Q: The target is the Pseudomonas antitoxin Xre/MbcA/ParS-like toxin-binding domain-containing protein: MPTAKVPRLTGLKKVAGKPVDLLVNGQNIGDDALLIIRLTEEGFELRDVVNMLSTSEMYLREDMVRRITGKSVRTVRRLMKEGKPVRLDPQQSVVAYQYALVLEMATRAFAGQSRAEAWMQKPSPYLSGHVPLEFIRHPLGFQMVEQYLWQIMSGVYP

The starting binder is a nanobody, numbered sequentially along its chain: QVQLQESGGGLVQPGGSLRLSCAASGGTIGGSRMSWVRQAPGEGREWVSSISGFGGGTFYADSVKGRFTIARDNVKNTLYLLMDSLKSDDTAVYYCAKGSYSRSDGFSIHWGQGTQVTVSS

The predicted pose of the binder on its target:
């Protein structure tokens, strides 16, 4: 008889893809800010949020699934297995979007996801010693991070 | 794709004021990070001011803080820069810039054509 395989009891697997694209489930959001507002007000589906967070080993390691969704990885895996749609509330959805946006922006700004994640985990002198990963969840902190990344992308020196 | 057109530049004496406009077409500026960047002849680009897409927070370079005000009118789909107490060092071409997202390219920056500001005694 074949031996039964032990189920994977580890956390979620890393997935390939762009964080924002996974979060919006492939919708072409373009420059349509009203579409993003509508999507966050409807709330993102739990599956799409988990897929977005799973683009980053750092997000998985830093417990971002629980911190954004309010649900443990075990609970999330069970809900996804059950197949019923579960949506985040608007406030959770805005935070999910902020993390997706920053990861993608930082990946471009630092020319690679590894470099972006390294920067996100360390105190930043451009953010007065705050750690970007912890700062992004706050509305003002997100705006400061976005500003800094934009300056890097544009080539403007601080 | 969005297109950005700046206007409102001109010749002004030191201490004077100007209001720059950046009209957007082919897409909305609502919810997007918008910025003013300037470039004096023979120099690199210098960031001037930004307004965040979410929360509406405003940011200014130290060189313009207290003299310039950035504002966005989502109904008119237009970004503004009110410049007061202008100095000769403010002489530059001023560009409007919009953060943009596409599935193929991810994040990019769209630039306007620029408007000339000349502060001269």
């Amino acid at each position: 008889m074949p031996t039964a395989k032990v189920p994977r009891l580890t956390g979620l697997k890393k997935v390939a893809g762009k964080p924002v694209d996974l979060l919006v489930n492939g919708q072409n959001i373009g420059d349509d800010a009203l579409l993003i507002i509508r999507l966050t007000e409807e709330g993102f589906e739990l599956r799409d949020v988990v897929n977005m967070l799973s683009t980053s080993e750092m997000y998985l390691r830093e417990d971002m699934v629980r911190r954004i969704t309010g649900k443990s990885v075990r609970t999330v895996r069970r809900l996804m297995k059950e197949g019923k749609p579960v949506r985040l509330d608007p406030q959770q959805s805005v935070v999910a979007y902020q993390y997706a946006l920053v990861l993608e922006m930082a990946t471009r700004a630092f020319a690679g996801q590894s470099r972006a994640e390294a920067w996100m985990q360390k105190p930043s002198p451009y953010l007065s010693g705050h750690v970007p990963l912890e700062f992004i969840r706050h509305p003002l902190g997100f705006q400061m991070v976005e500003q800094y990344l934009w300056q890097i992308m544009s080539g403007v020196y601080p | 794709q969005v297109q950005l057109q700046e206007s409102g530049g001109g010749l002004v004496q030191p201490g004077g004021s100007l209001r720059l406009s950046c009209a957007a077409s082919g897409g909305t500026i609502g919810g997007s990070r918008m910025s003013w960047v300037r470039q004096a002849p023979g120099e690199g680009r210098e960031w001037v001011s930004s307004i965040s897409g979410f929360g509406g927070g405003t940011f200014y370079a130290d060189s313009v803080k207290g003299r310039f005000t950035i504002a966005r009118d989502n109904v008119k789909n237009t970004l503004y820069l009110l410049m007061d107490s202008l100095k000769s060092d403010d002489t530059a071409v001023y560009y409007c810039a919009k953060g943009s997202y596409s599935r193929s390219d991810g994040f990019s920056i769209h630039w306007g054509q620029g408007t000339q500001v000349t502060v001269s005694s």

A: Every structure and outcome here is predicted, and none is measured.

Q: What is the expected outcome of changing the binder's F to Q at position 54 and K to H at position 98?

A: Binding is likely impaired, so the start remains the baseline. In CDR2, F54 rests against target I36, Y97 and F142, whereas glutamine only grazes A33 and Q143. In CDR3, histidine loses K98's salt bridge to target D31. Either loss could be responsible.

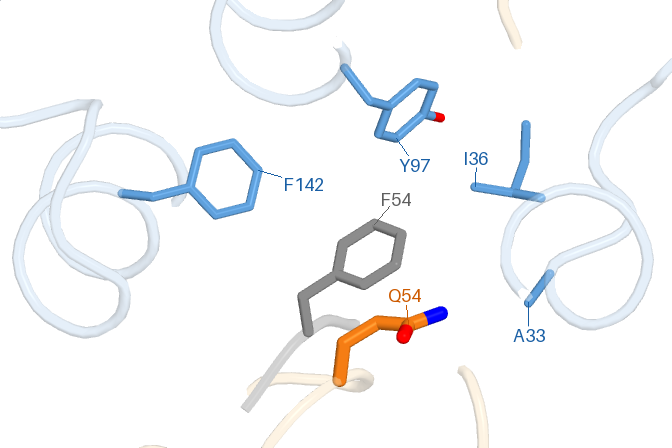
F to Q at position 54 near target A33, I36, Y97 and F142, with the old side chain gray, the new one orange and target residues blue. The close-ups each come from a single predicted structure, whose polar contacts are dashed; the discussion ignores those that don't recur across predictions.

Q: What's the verdict on Y to V at position 101 with G to W at position 106?

A: Unfavorable: much weaker predicted binding. Valine gives up the tyrosine's packing against target V20, I29 and E104, making just a backbone hydrogen bond to Y97. Tryptophan reaches target L101 and M105, but its CDR3 neighbor F107 loses L101 and E104, suggesting that the rings compete for space.

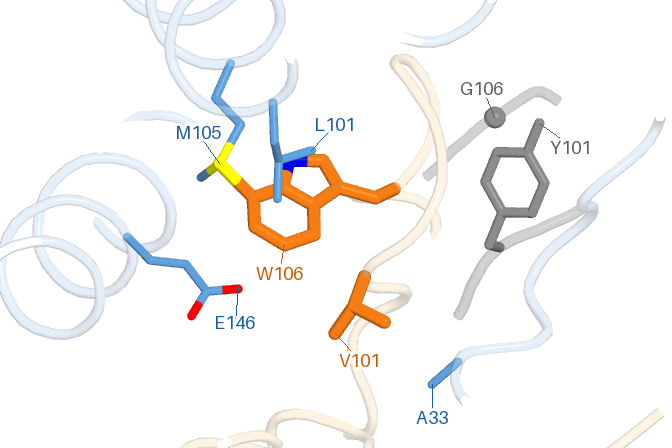
Y to V at position 101 and G to W at position 106, with the old binder overlaid on the new pose, near target A33, L101, M105 and E146.

Q: Does I to E at position 109 weaken binding?

A: Yes, the prediction is far weaker. This CDR3 isoleucine sits against target W150, M153 and S154. Glutamate keeps only W150, and the pose shifts, with binder S35 and W47 losing contacts. A charge is probably costly on this largely nonpolar patch.

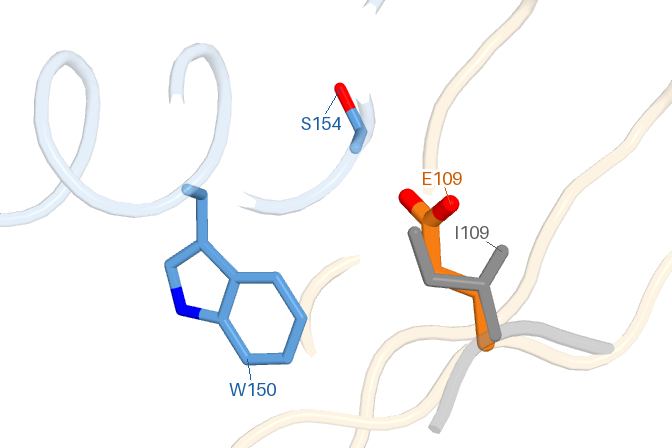
I to E at position 109, with the old binder overlaid on the new pose, beside target W150 and S154.

Q: Would S to Y at position 35 strengthen the grip?

A: No, it weakens the modelled grip. Both side chains touch target W150 from CDR1, but with tyrosine, binder R33 loses W150 and binder S52 loses its hydrogen bond to target E146. The large ring may crowd its neighbors.

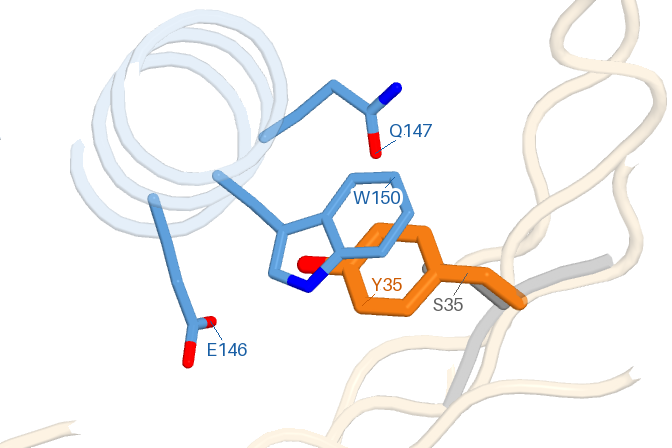
S to Y at position 35, beside target E146, Q147 and W150.

Q: What should I expect from S to I at position 35 with G to L at position 99?

A: Binding is likely improved, and this mutant becomes the baseline. Isoleucine touches target W150, as serine does. In CDR3, glycine has no steady contact, while leucine reaches target M105, W150 and M153. Filling that hydrophobic space plausibly helps, though this pair alone cannot assign the credit.

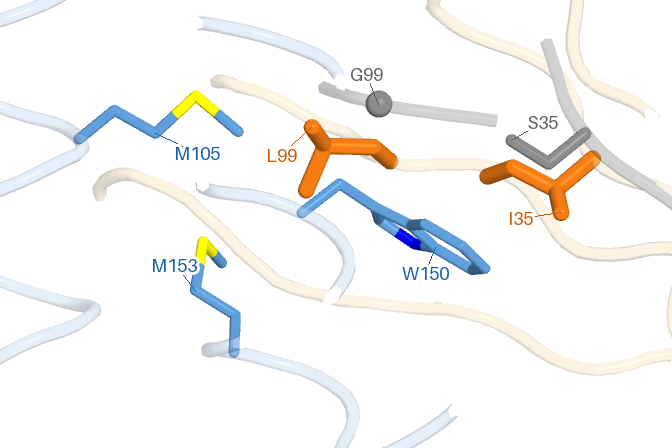
S to I at position 35 and G to L at position 99, with target M105, W150 and M153.

Q: What's the verdict on L to F at position 99 with F to N at position 107?

A: Unfavorable: much weaker computed binding. In the baseline, these CDR3 residues together cover target E104, M105, W150 and M153. The mutant cannot be placed reliably, so its contacts are unknown. Crowding at 99 and loss of the ring at 107 are only possible explanations.

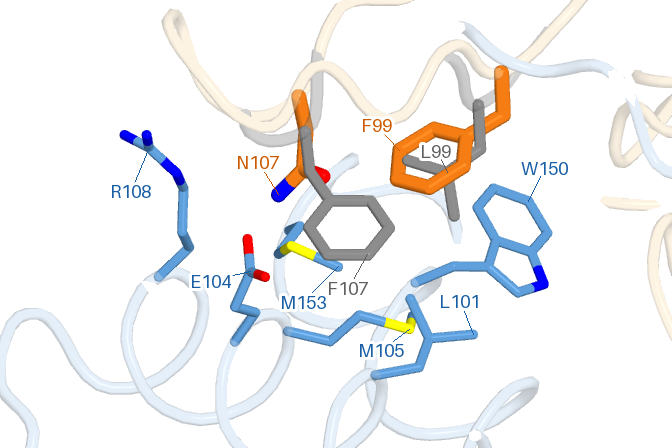
L to F at position 99 and F to N at position 107, with target E104, M105, R108, W150 and M153.

Q: Does R to Y at position 33 with L to A at position 99 weaken binding?

A: No, predicted binding looks unaffected, and the baseline stays. In CDR1, tyrosine loses arginine's salt bridge to target E146 but still lies against E146, Q147 and W150 and hydrogen-bonds to Q147. Alanine keeps only target W150. Binder F107 gains packing against target R108 and W150, which may compensate.

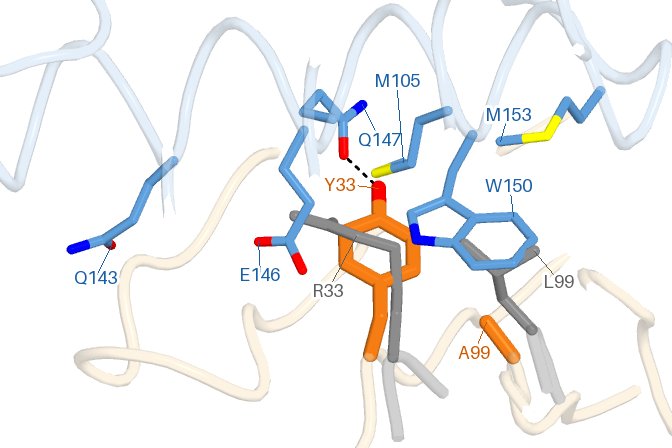
R to Y at position 33 and L to A at position 99, with target M105, E146, Q147 and W150.

Q: Would S to R at position 32 with L to I at position 99 strengthen the grip?

A: No, modelled binding stays roughly where it is, and neither substitution is kept. Serine in CDR1 hydrogen-bonds to target D31; arginine forms a salt bridge there and hydrogen-bonds to target G30 and Y97. Isoleucine retains target W150 but loses M105 and M153, so gains and losses may cancel.

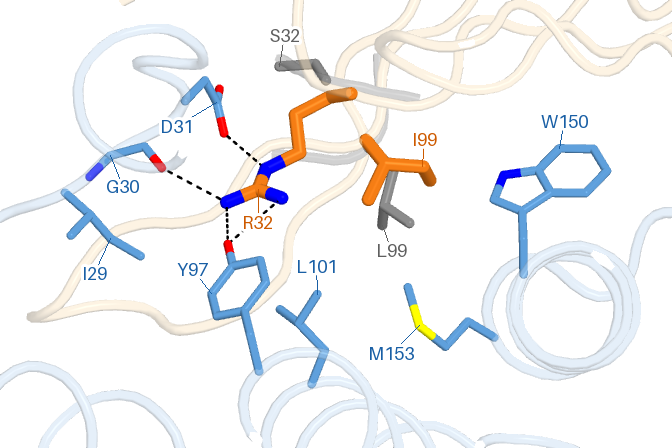
S to R at position 32 and L to I at position 99, with target G30, D31, Y97, W150 and M153.

Q: How does G to S at position 30 with R to Y at position 103 compare with the baseline?

A: Binding is likely impaired, and severely. Position 30 in CDR1 goes from brushing target A33 to having no stable partner. In CDR3, tyrosine still touches target D21 and gains a backbone hydrogen bond to K18, but loses arginine's salt bridge to D21 and contact with G26. The missing charge pair seems the likelier cause.

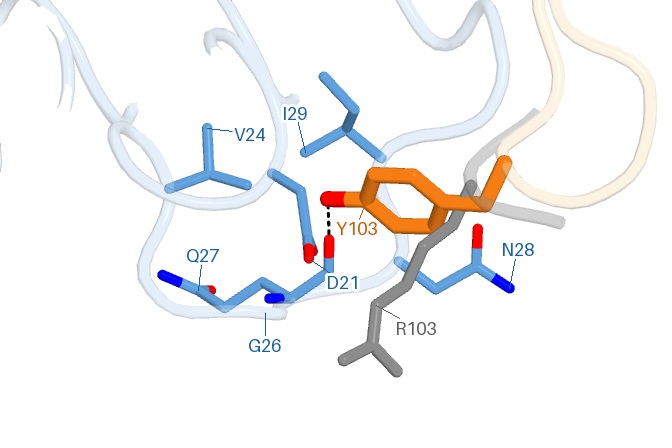
R to Y at position 103, near target D21, G26 and N28.

Q: What's the verdict on G to F at position 30 with G to D at position 106?

A: Unfavorable: weaker predicted binding. Both glycines hardly reach the target, whereas phenylalanine meets target A33, L34 and I37, and aspartate forms a salt bridge with R108. However, binder S32 loses its hydrogen bond to target D31, and framework V37 and W47 lose target W150. The loops may need glycine's flexibility.

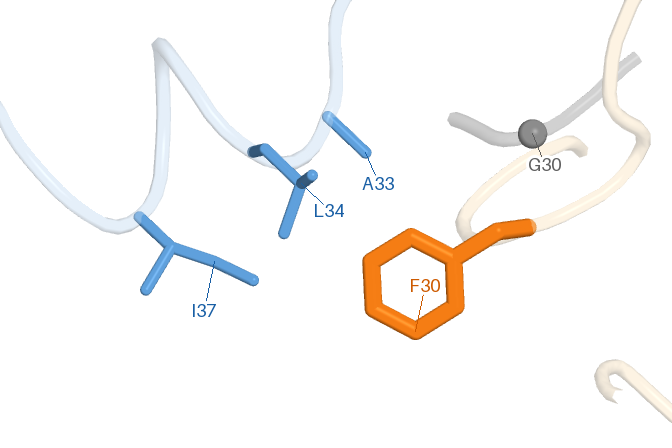
G to F at position 30, beside target A33, L34 and I37.

Q: Does F to T at position 54 with G to I at position 57 weaken binding?

A: No, it is predicted to strengthen it, and both CDR2 substitutions join the baseline. Threonine gives up the ring's contacts with target V94, Y97, Q98 and F142. Position 57 trades a backbone hydrogen bond to target Q143 for packing against L140 and Q143, and binder R33 gains a hydrogen bond to that glutamine. These gains may outweigh the lost ring, but neither substitution is tested alone.

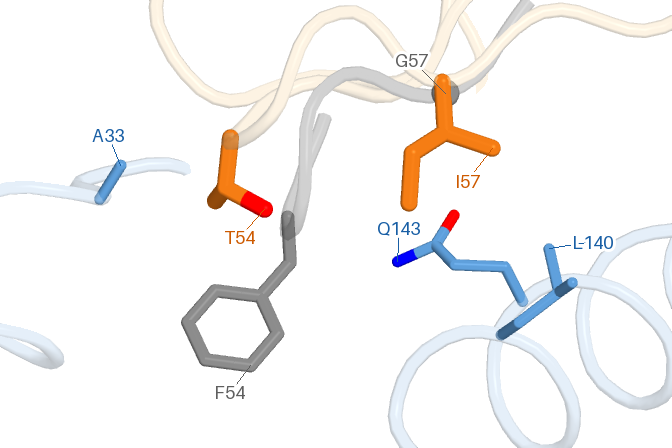
F to T at position 54 and G to I at position 57, with the old binder overlaid on the new pose, near target A33, L140 and Q143.

Q: Would I to S at position 35 strengthen the grip?

A: Yes, it strengthens computed binding, so serine returns to the baseline. Isoleucine has no steady contact by this point, while serine touches target W150, and binder R33 and V37 regain that ring. As the tyrosine mutant also suggests, a small residue seems to fit best here. That points to L99 as the helpful half of the earlier pair.

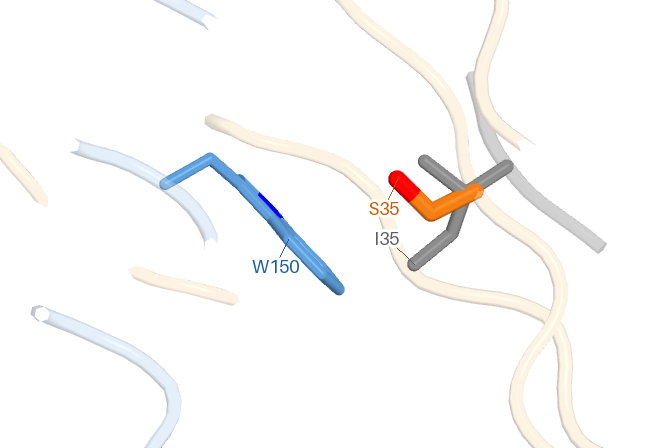
I to S at position 35, beside target W150.

Q: What is the expected outcome of R to P at position 33?

A: Binding is likely impaired by a wide margin. Arginine forms a salt bridge with target E146, hydrogen-bonds to Q143 and Q147, and leans on W150. Proline keeps only the W150 contact, and framework V37 and R45 lose target V156. The lost polar network probably matters, and proline may also distort the backbone.

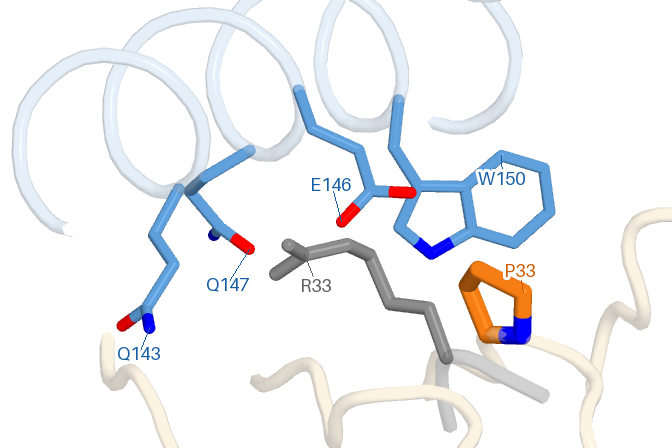
R to P at position 33, with target Q143, E146, Q147 and W150.

Q: What's the verdict on R to T at position 33 with F to T at position 59?

A: Unfavorable: far weaker modelled binding. Arginine's network shrinks to a hydrogen bond with target E146. In CDR2, F59 covers target Q143, M144 and Q147, while threonine merely skims Q147. Both replacements look too short to cover this helix, though their effects cannot be separated.

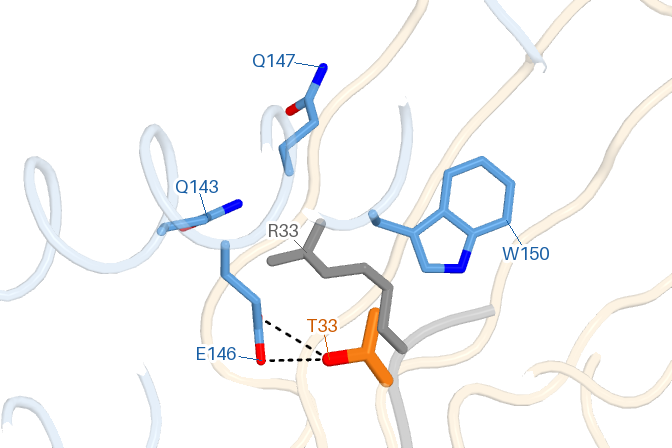
R to T at position 33, with target Q143, E146, Q147 and W150.

Q: Does G to Q at position 55 with L to A at position 99 weaken binding?

A: Yes, a large drop is predicted. Glutamine in CDR2 adds a hydrogen bond to target Q143 where glycine has no lasting contact, but binder R33 and S52 each lose a contact with that residue. Alanine gives up leucine's packing against target M105, E146 and W150. Since an earlier mutant tolerates A99, alanine alone may not explain the drop.

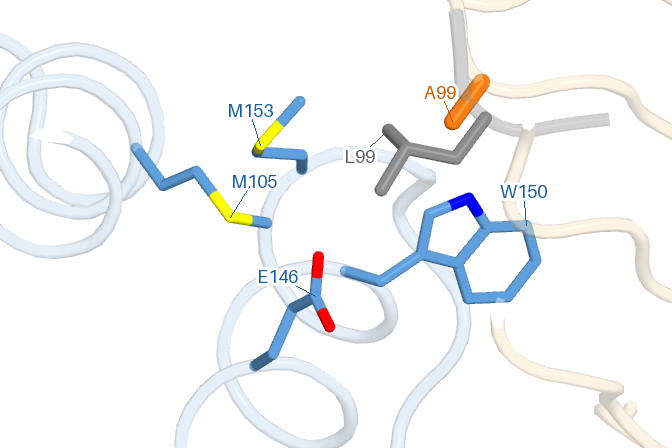
L to A at position 99, with target M105, E146, W150 and M153.

Q: Would F to H at position 107 with I to M at position 109 strengthen the grip?

A: No, it greatly weakens the expected grip. Histidine preserves phenylalanine's contacts with target L101, E104, M105, R108 and M153, while methionine keeps W150 and S154 but loses M153. Such modest contact changes do not explain the size of the effect, though histidine's polarity may suit this patch poorly.

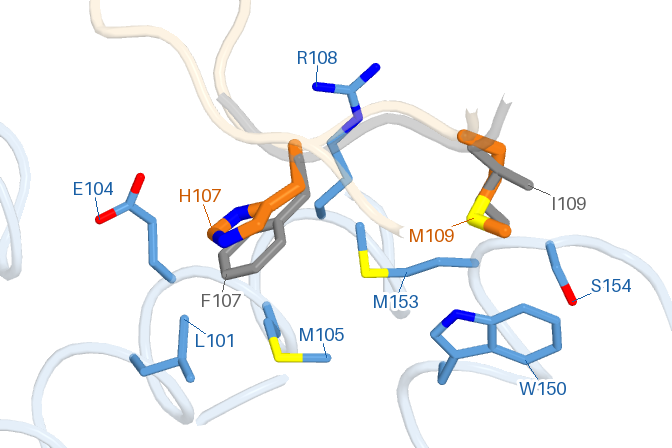
F to H at position 107 and I to M at position 109, with target L101, M105, W150, M153 and S154.

Q: Which design ranks highest overall?

A: It carries F to T at position 54, G to I at position 57 and G to L at position 99, and is predicted to bind far better than the start: QVQLQESGGGLVQPGGSLRLSCAASGGTIGGSRMSWVRQAPGEGREWVSSISGTGGITFYADSVKGRFTIARDNVKNTLYLLMDSLKSDDTAVYYCAKLSYSRSDGFSIHWGQGTQVTVSS

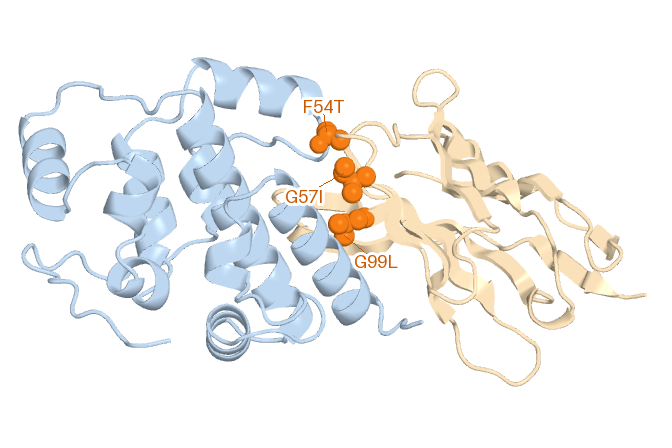
The final complex, with the target pale blue, the binder pale orange and side chains that differ from the start as orange spheres.

Q: What does this target want from a binder?

A: The predictions favor hydrophobic cover over target M105, W150 and M153, supplied by binder L99, F107 and I109, with a small serine at 35. Along the target helix from L140 to Q147, they favor nonpolar I57 and aromatic F59 on the binder, plus a long, hydrogen-bonding residue at 33. Arginine there pairs with target E146, though tyrosine is tolerated in one combination. The best design also keeps Y101 against target V20 and E104, and positive K98 and R103 opposite target D31 and D21.

The clearest things to avoid in the binder are glutamate at 109, proline at 33 and bulk at 35. Polar replacements at 107 and loss of the charges at 98 or 103 also look unfavorable, but like most of these preferences, they rest on paired substitutions and are less certain.